# Editing a minibinder against a zinc-finger protein

The target is a transcription factor zinc-finger domain-containing protein from Gammaproteobacteria.

Target sequence: MHCPQCKGYRLEPKLLEPDLLAASCKKCGGALLSLLNYRHWSEHHSAVHEVEKVEGLRVESGGDEVDDNHTAQLCPKCGRMMTKFRIGLENNNRIDLCSGCDEAWLDNGEWRLLKQLELHEKLPKIFTDEWQRNIRQQRQQQLVKSKYIALFGDEDFSKVDEFKNWLDQHPDKAEIKQYLIINYD

Starting binder sequence: DEYSESEENLLETLEEFLEEYSEEEFFELFVRSGGSIGLLRRLYRRAPPQHKEMVRRLIRRLRERERQ

Every structure here is predicted, and every binding outcome is computed from the modelled interface rather than measured.

## The first helix and its neighbours

Trial 1. What do the binder edits Thr13Met and Phe30Arg do? Thr13, in the first helix, rests against target Thr83 and hydrogen-bonds to the backbone of Lys84. Phe30, in the second, grazes target Met81.

Prediction: A large loss, so the starting design remains the baseline. The model cannot place the variant reliably. Methionine cannot replace threonine's hydroxyl bond, a plausible cause, though either edit could contribute.

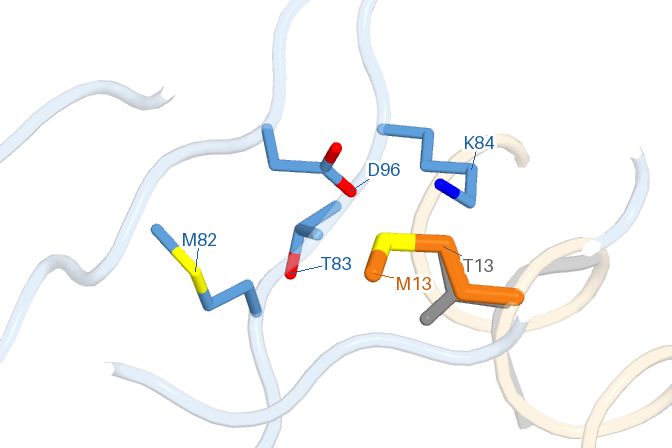
Thr13Met overlaid on the baseline pose near target Met82, Thr83 and Lys84, with the old side chain gray, the new one orange and target residues blue. Here and below, any dashes link polar atoms that lie close in one sampled model; the discussion ignores those that don't recur across predictions.

Trial 2. How does Thr13Asn fare alone at that same backbone contact?

Prediction: It scores about level with the baseline and is not kept. Asn13 lies against target Thr83 and Lys84 and hydrogen-bonds to the backbone of Met82. A small polar side chain apparently can serve by bonding elsewhere along this stretch.

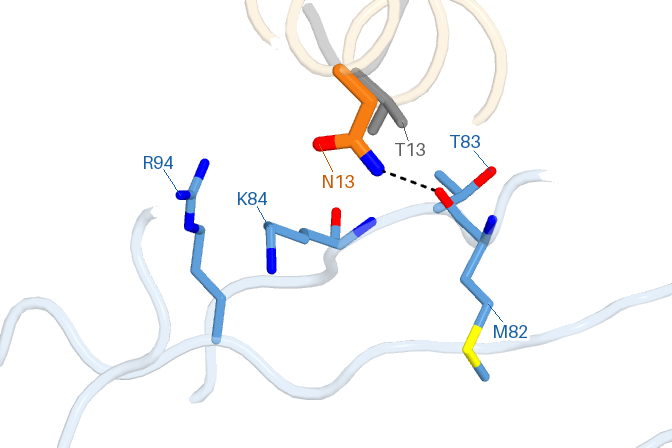
Thr13Asn beside target Met82, Thr83 and Lys84.

Trial 3. What if Thr13Met is paired with Glu16Thr? One turn beyond Thr13, binder Glu16 touches target Lys84 and forms a salt bridge with Arg94.

Prediction: The variant is less likely to bind, by the model, and is dropped. The binder docks differently, with Met13 against target Leu21 and Ala22, and Thr16 against target Met1. Losing polar contacts may weaken the preference for the original site.

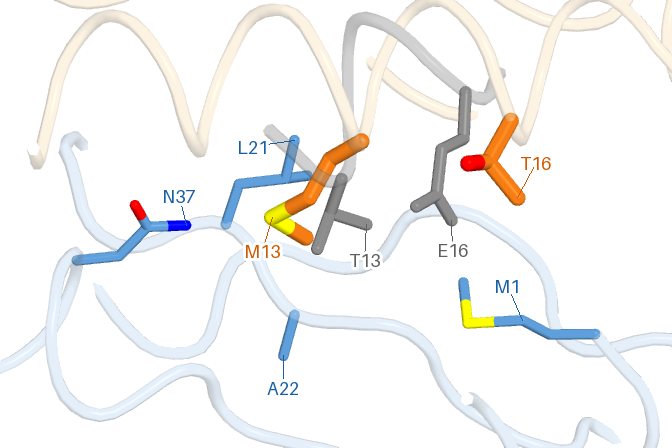
Thr13Met and Glu16Thr near target Met1, Leu21 and Ala22, with the old binder overlaid on the variant's pose.

Trial 4. What happens when Glu16Ala alone shortens the side chain that reaches target Lys84 and Arg94?

Prediction: Little changes, and the baseline stands. Ala16 only brushes target Ala72, so the salt bridge appears dispensable.

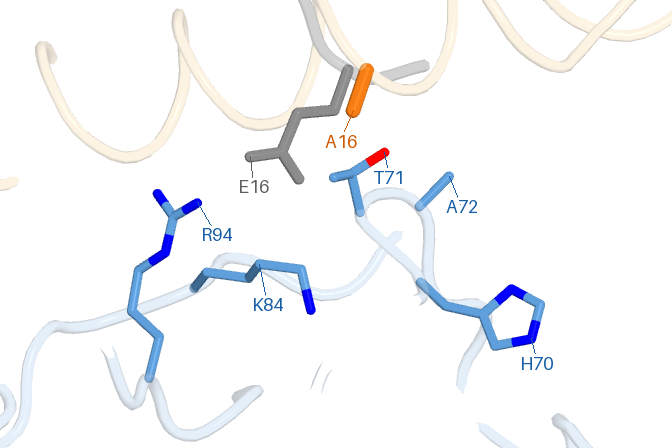
Glu16Ala with target Ala72, Lys84 and Arg94.

Trial 5. What follows from Glu5Ile with Glu12Met? Both binder glutamates form salt bridges with target Arg136, and Glu5 also lies against target Asp129, Gln132 and Arg133.

Prediction: The pair scores far below the baseline and is discarded. No dependable pose emerges. Removing both acidic partners of target Arg136 is a likely cause, though this trial cannot divide the blame.

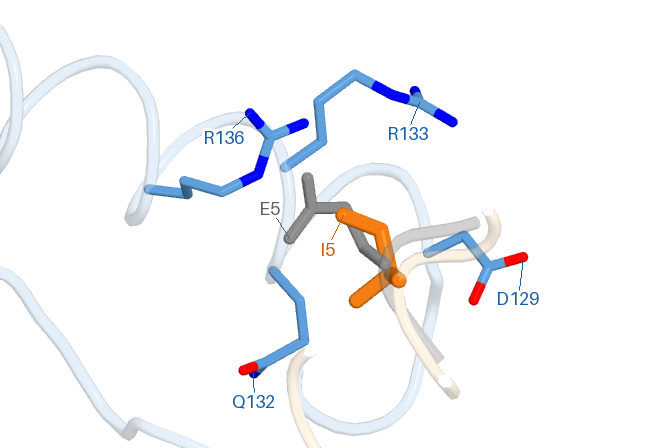
Glu5Ile with target Asp129, Gln132, Arg133 and Arg136.

Trial 6. How do Glu8Tyr and Glu20Tyr fare together? Binder Glu8 leans on target Arg136, while Glu20 touches target Thr71 and Ala72 and hydrogen-bonds to the latter's backbone.

Prediction: The design is about as likely to bind as before, and neither edit is kept. The tyrosines touch the same residues, without the bond to Ala72. Binder Phe30 settles against target Met81, while binder Ser6 loses a hydrogen bond to target Asp129 and binder Glu16 leaves target Lys84. These shifts may offset one another.

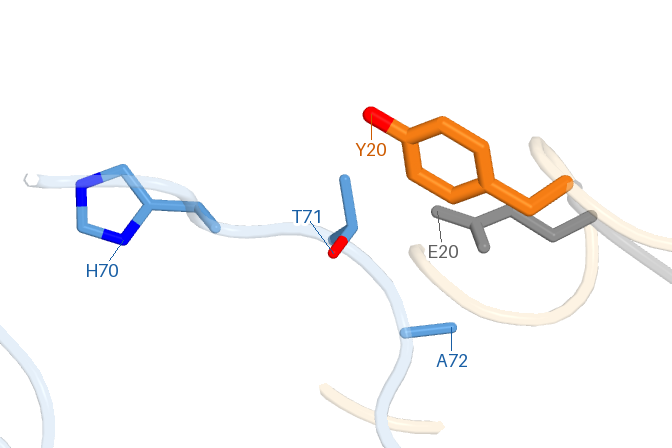
Glu20Tyr beside target His70, Thr71 and Ala72.

Trial 7. What does Asn9Thr do, given that binder Asn9 hydrogen-bonds to target Gln132 and Arg136?

Prediction: There is no clear change, so Asn9 stays. Thr9 keeps the bond to target Arg136 and meets Phe85, which perhaps compensates for the missing bond to Gln132.

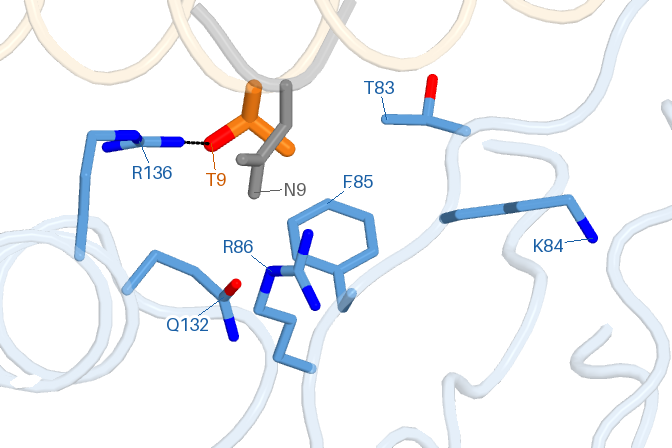
Asn9Thr among target Phe85, Gln132 and Arg136.

Trial 8. What comes of Ser4Asp with Phe17Glu? Binder Ser4, in a loop, skims target Asp129. Phe17, in the first helix, nestles among target Ala72, Gln73, Leu74 and Met81.

Prediction: Binding is far less likely, by the model, and the baseline is retained. The variant has no trustworthy placement. A charge replacing an aromatic ring on a largely hydrophobic patch is the likelier cause, although Phe17Glu is not tested alone.

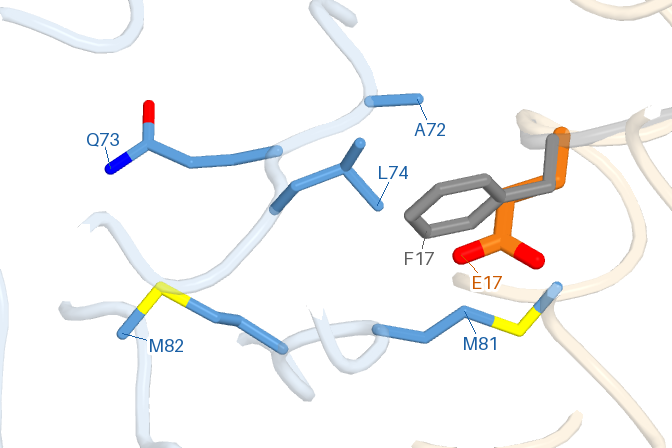
Phe17Glu overlaid on the baseline pose near target Ala72, Gln73, Leu74 and Met81.

Trial 9. What about Glu5Val with Phe17Tyr? The first edit removes an acid paired with target Arg136, and the second adds a hydroxyl to the ring on target Leu74 and Met81.

Prediction: This variant scores below the baseline and is set aside. Val5 touches target Phe85 instead of the target's helix. Tyr17 retains target Ala72 and Met81 and bonds to the backbones of Gln73 and Met82, but loses Leu74. Binder Asn9 gains a bond to the target backbone, while binder Glu20 loses one. The new bonds may not repay the lost salt bridge and hydrophobic contact.

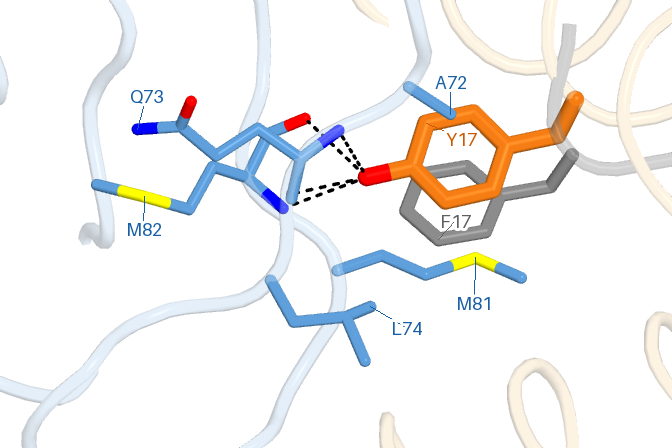
Phe17Tyr with target Gln73, Leu74, Met81 and Met82.

Trial 10. What does Thr13Ile do alone, where threonine meets target Thr83 and the backbone of Lys84?

Prediction: A large predicted loss leaves Thr13 in place. The model settles on no reliable complex. Isoleucine is branched like threonine but is larger and lacks the hydroxyl. Since asparagine is tolerated and both methionine variants lose ground, this position probably needs a compact side chain that hydrogen-bonds to the target backbone.

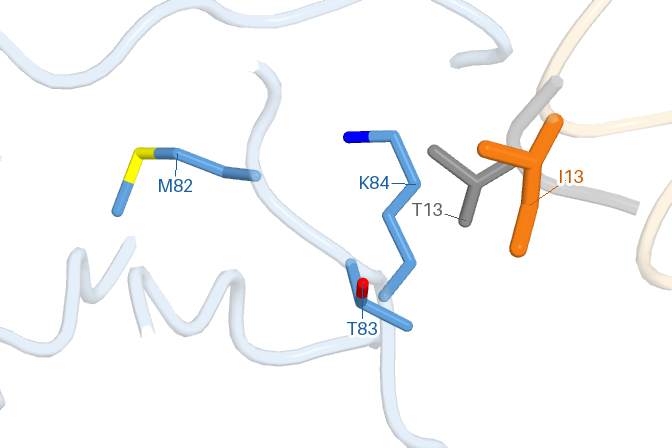
Thr13Ile overlaid on the baseline pose beside target Met82, Thr83 and Lys84.

## A loop outside the contact surface

Trial 11. What is the effect of Pro48Lys, at a binder loop position with no lasting target contact?

Prediction: The variant scores above the baseline and takes its place. Lys48 makes no lasting contact either, so the contacts do not explain the gain.

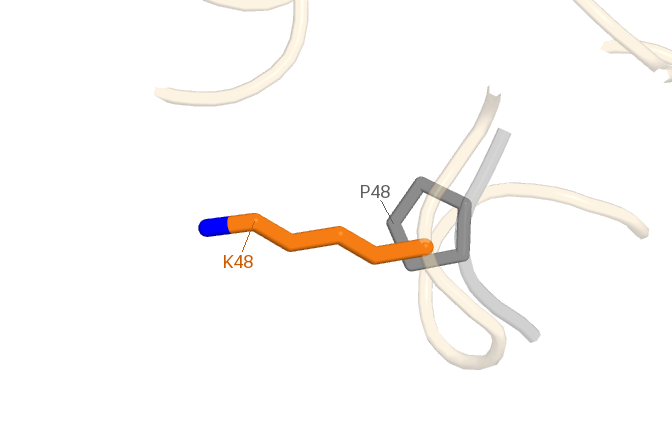
Pro48Lys, with no target residue near enough to draw.

## Facing the target's helix and loops

Trial 12. How do Glu5Asp and Ser6Ile act together? Binder Glu5 touches target Asp129, Gln132 and Arg133 and pairs with Arg136. Both binder residues hydrogen-bond to Asp129 through their backbones, and Ser6 also does so through its side chain.

Prediction: The design is more likely to bind, by the model, and both edits join Pro48Lys in the baseline. Asp5 forms salt bridges with target Arg133 and Arg136, despite lying near the like-charged Asp129. Ile6 rests on target Phe85, Thr128 and Asp129, and both backbone bonds persist. Binder Glu12 loses a salt bridge to target Arg86, and binder Glu16 leaves target Lys84. The new charge pairing, the added hydrophobic contact or both may account for the gain.

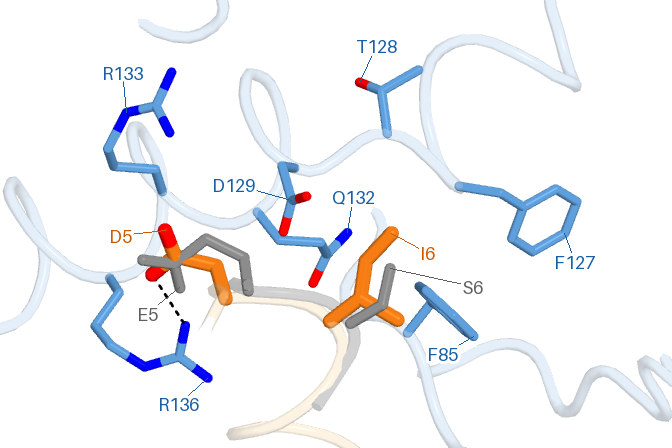
Glu5Asp and Ser6Ile with target Phe85, Thr128, Asp129, Arg133 and Arg136.

Trial 13. What happens when Glu16Met replaces the binder's salt bridge to target Arg94?

Prediction: It roughly ties with the baseline and is not adopted. Met16 lies along target His70, Thr71 and Lys84, again suggesting that this position needs no charge.

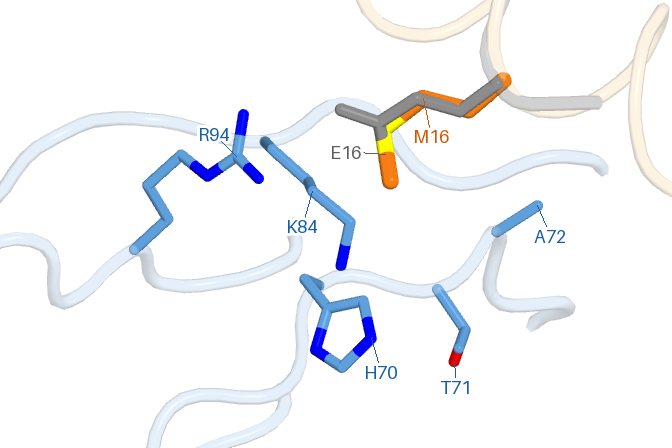
Glu16Met near target His70, Thr71, Lys84 and Arg94.

Trial 14. And when Glu12Tyr replaces a salt bridge to target Arg136?

Prediction: The variant scores far below the baseline, so Glu12 stays. Tyr12 hardly reaches Arg136, although binder Glu16 regains contact with target Lys84. This single edit suggests that the salt bridge at position 12 matters much more than the one at 16.

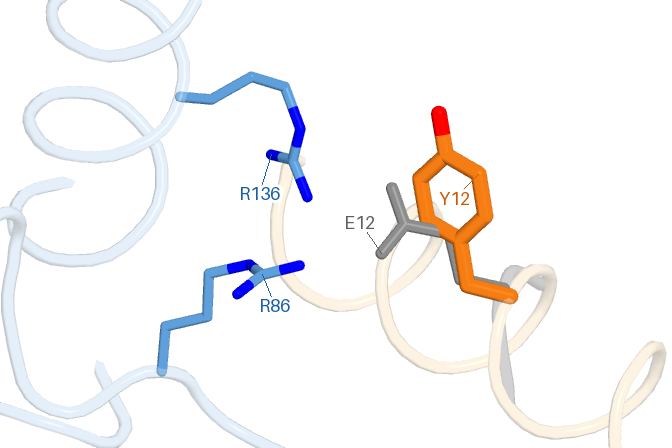
Glu12Tyr with target Arg86 and Arg136.

Trial 15. What do Asp5Glu and Ser33Trp do? Binder Asp5 pairs with target Arg133 and Arg136. Ser33, in the second helix, touches target Met81 and hydrogen-bonds to its backbone.

Prediction: A loss, and neither edit is kept. Glu5 retains only the Arg136 salt bridge, and Trp33 touches Met81 without the hydrogen bond. Binder Glu12 regains target Arg86, but binder Glu8 and Phe26 part from target Arg136 and Met81, respectively. Either lost polar contact, or tryptophan's bulk, could be responsible.

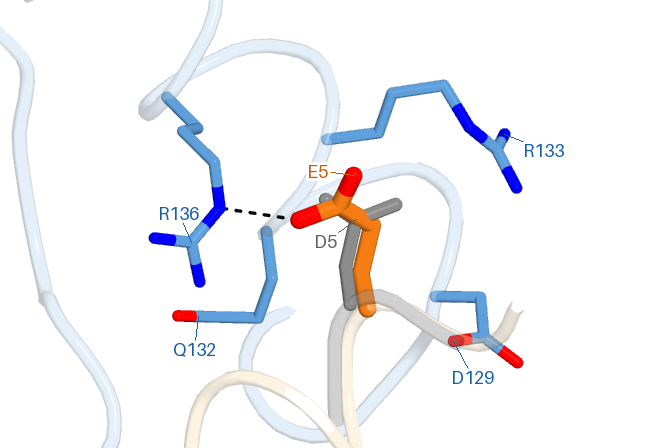
Asp5Glu beside target Asp129, Gln132, Arg133 and Arg136.

Trial 16. How does Asp5Lys fare with Leu29Gly? Asp5 faces those two target arginines, and Leu29, in the binder's second helix, covers target Leu74 and Met81.

Prediction: By the model, the variant is far less likely to bind, and the baseline holds. Its placement is uncertain. Lysine may repel the arginines, while glycine removes a hydrophobic side chain and may loosen the helix. The two effects cannot be separated here.

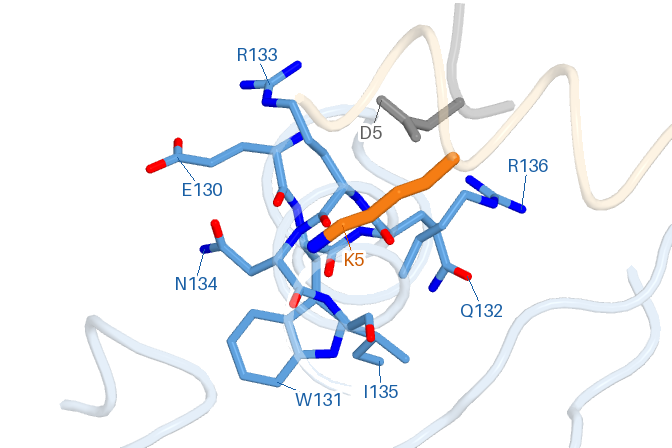
Asp5Lys overlaid on the baseline pose near target Gln132, Arg133 and Arg136.

Trial 17. What results from Glu8Leu with Glu16Met? Binder Glu8 lies against target Arg136 without a salt bridge, whereas Glu16 forms one with target Arg94.

Prediction: A gain, and both edits enter the baseline. Leu8 stays against target Arg136, and Met16 meets target His70, Thr71 and Lys84. Binder Phe26 and Ser33 lose packing against target Met81. Glu16Met alone makes little difference on the same baseline, which points to Leu8, by itself or together with Met16. Leucine may suit the nonpolar stem of arginine or steady the helix, though the earlier Tyr8 variant shows no gain.

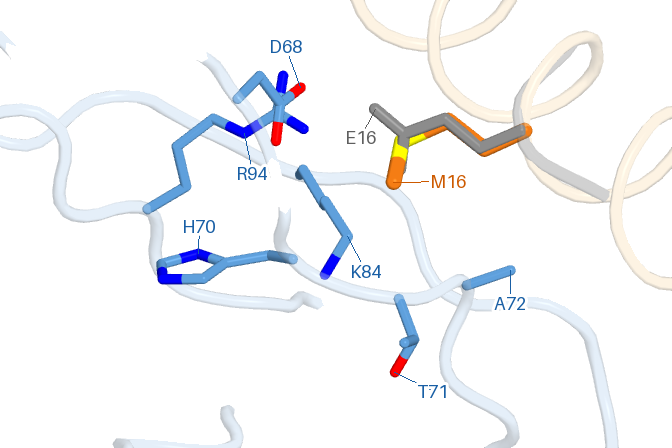
Glu16Met among target His70, Thr71, Lys84 and Arg94.

## The whole interface

The best design carries Glu5Asp, Ser6Ile, Glu8Leu, Glu16Met and Pro48Lys, and in the model it scores far above the start.

Final binder sequence: DEYSDIELNLLETLEMFLEEYSEEEFFELFVRSGGSIGLLRRLYRRAKPQHKEMVRRLIRRLRERERQ

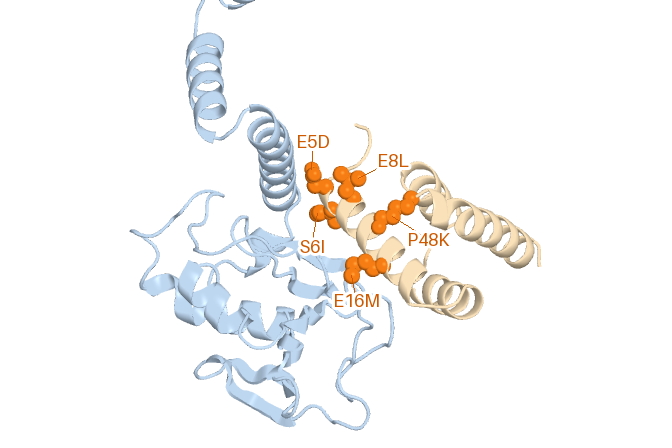
The final complex, with the target pale blue, the binder pale orange and side chains that differ from the start as orange spheres.

What does this target want from a binder? The predictions favor acids at binder positions 5 and 12, facing the target helix that bears Arg133 and Arg136. At position 13 they favor a small hydrogen-bonding residue, threonine or asparagine, against the target backbone. They also favor keeping hydrophobic Phe17 and Leu29 over target Leu74 and Met81, with the binder's small, polar Ser33 nearby, though that evidence, like the evidence for position 5, comes from paired edits.

Nonpolar side chains at binder positions 6, 8 and 16 appear in the favored combinations, and positions 9, 16 and 20 tolerate some change. Lys48 helps in the model without a steady contact. The predictions argue against hydrophobic residues at 13 and against removing the acid at 12. Less certainly, they disfavor a nonacidic residue at 5, glutamate or tyrosine at 17, glycine at 29 and bulk at 33.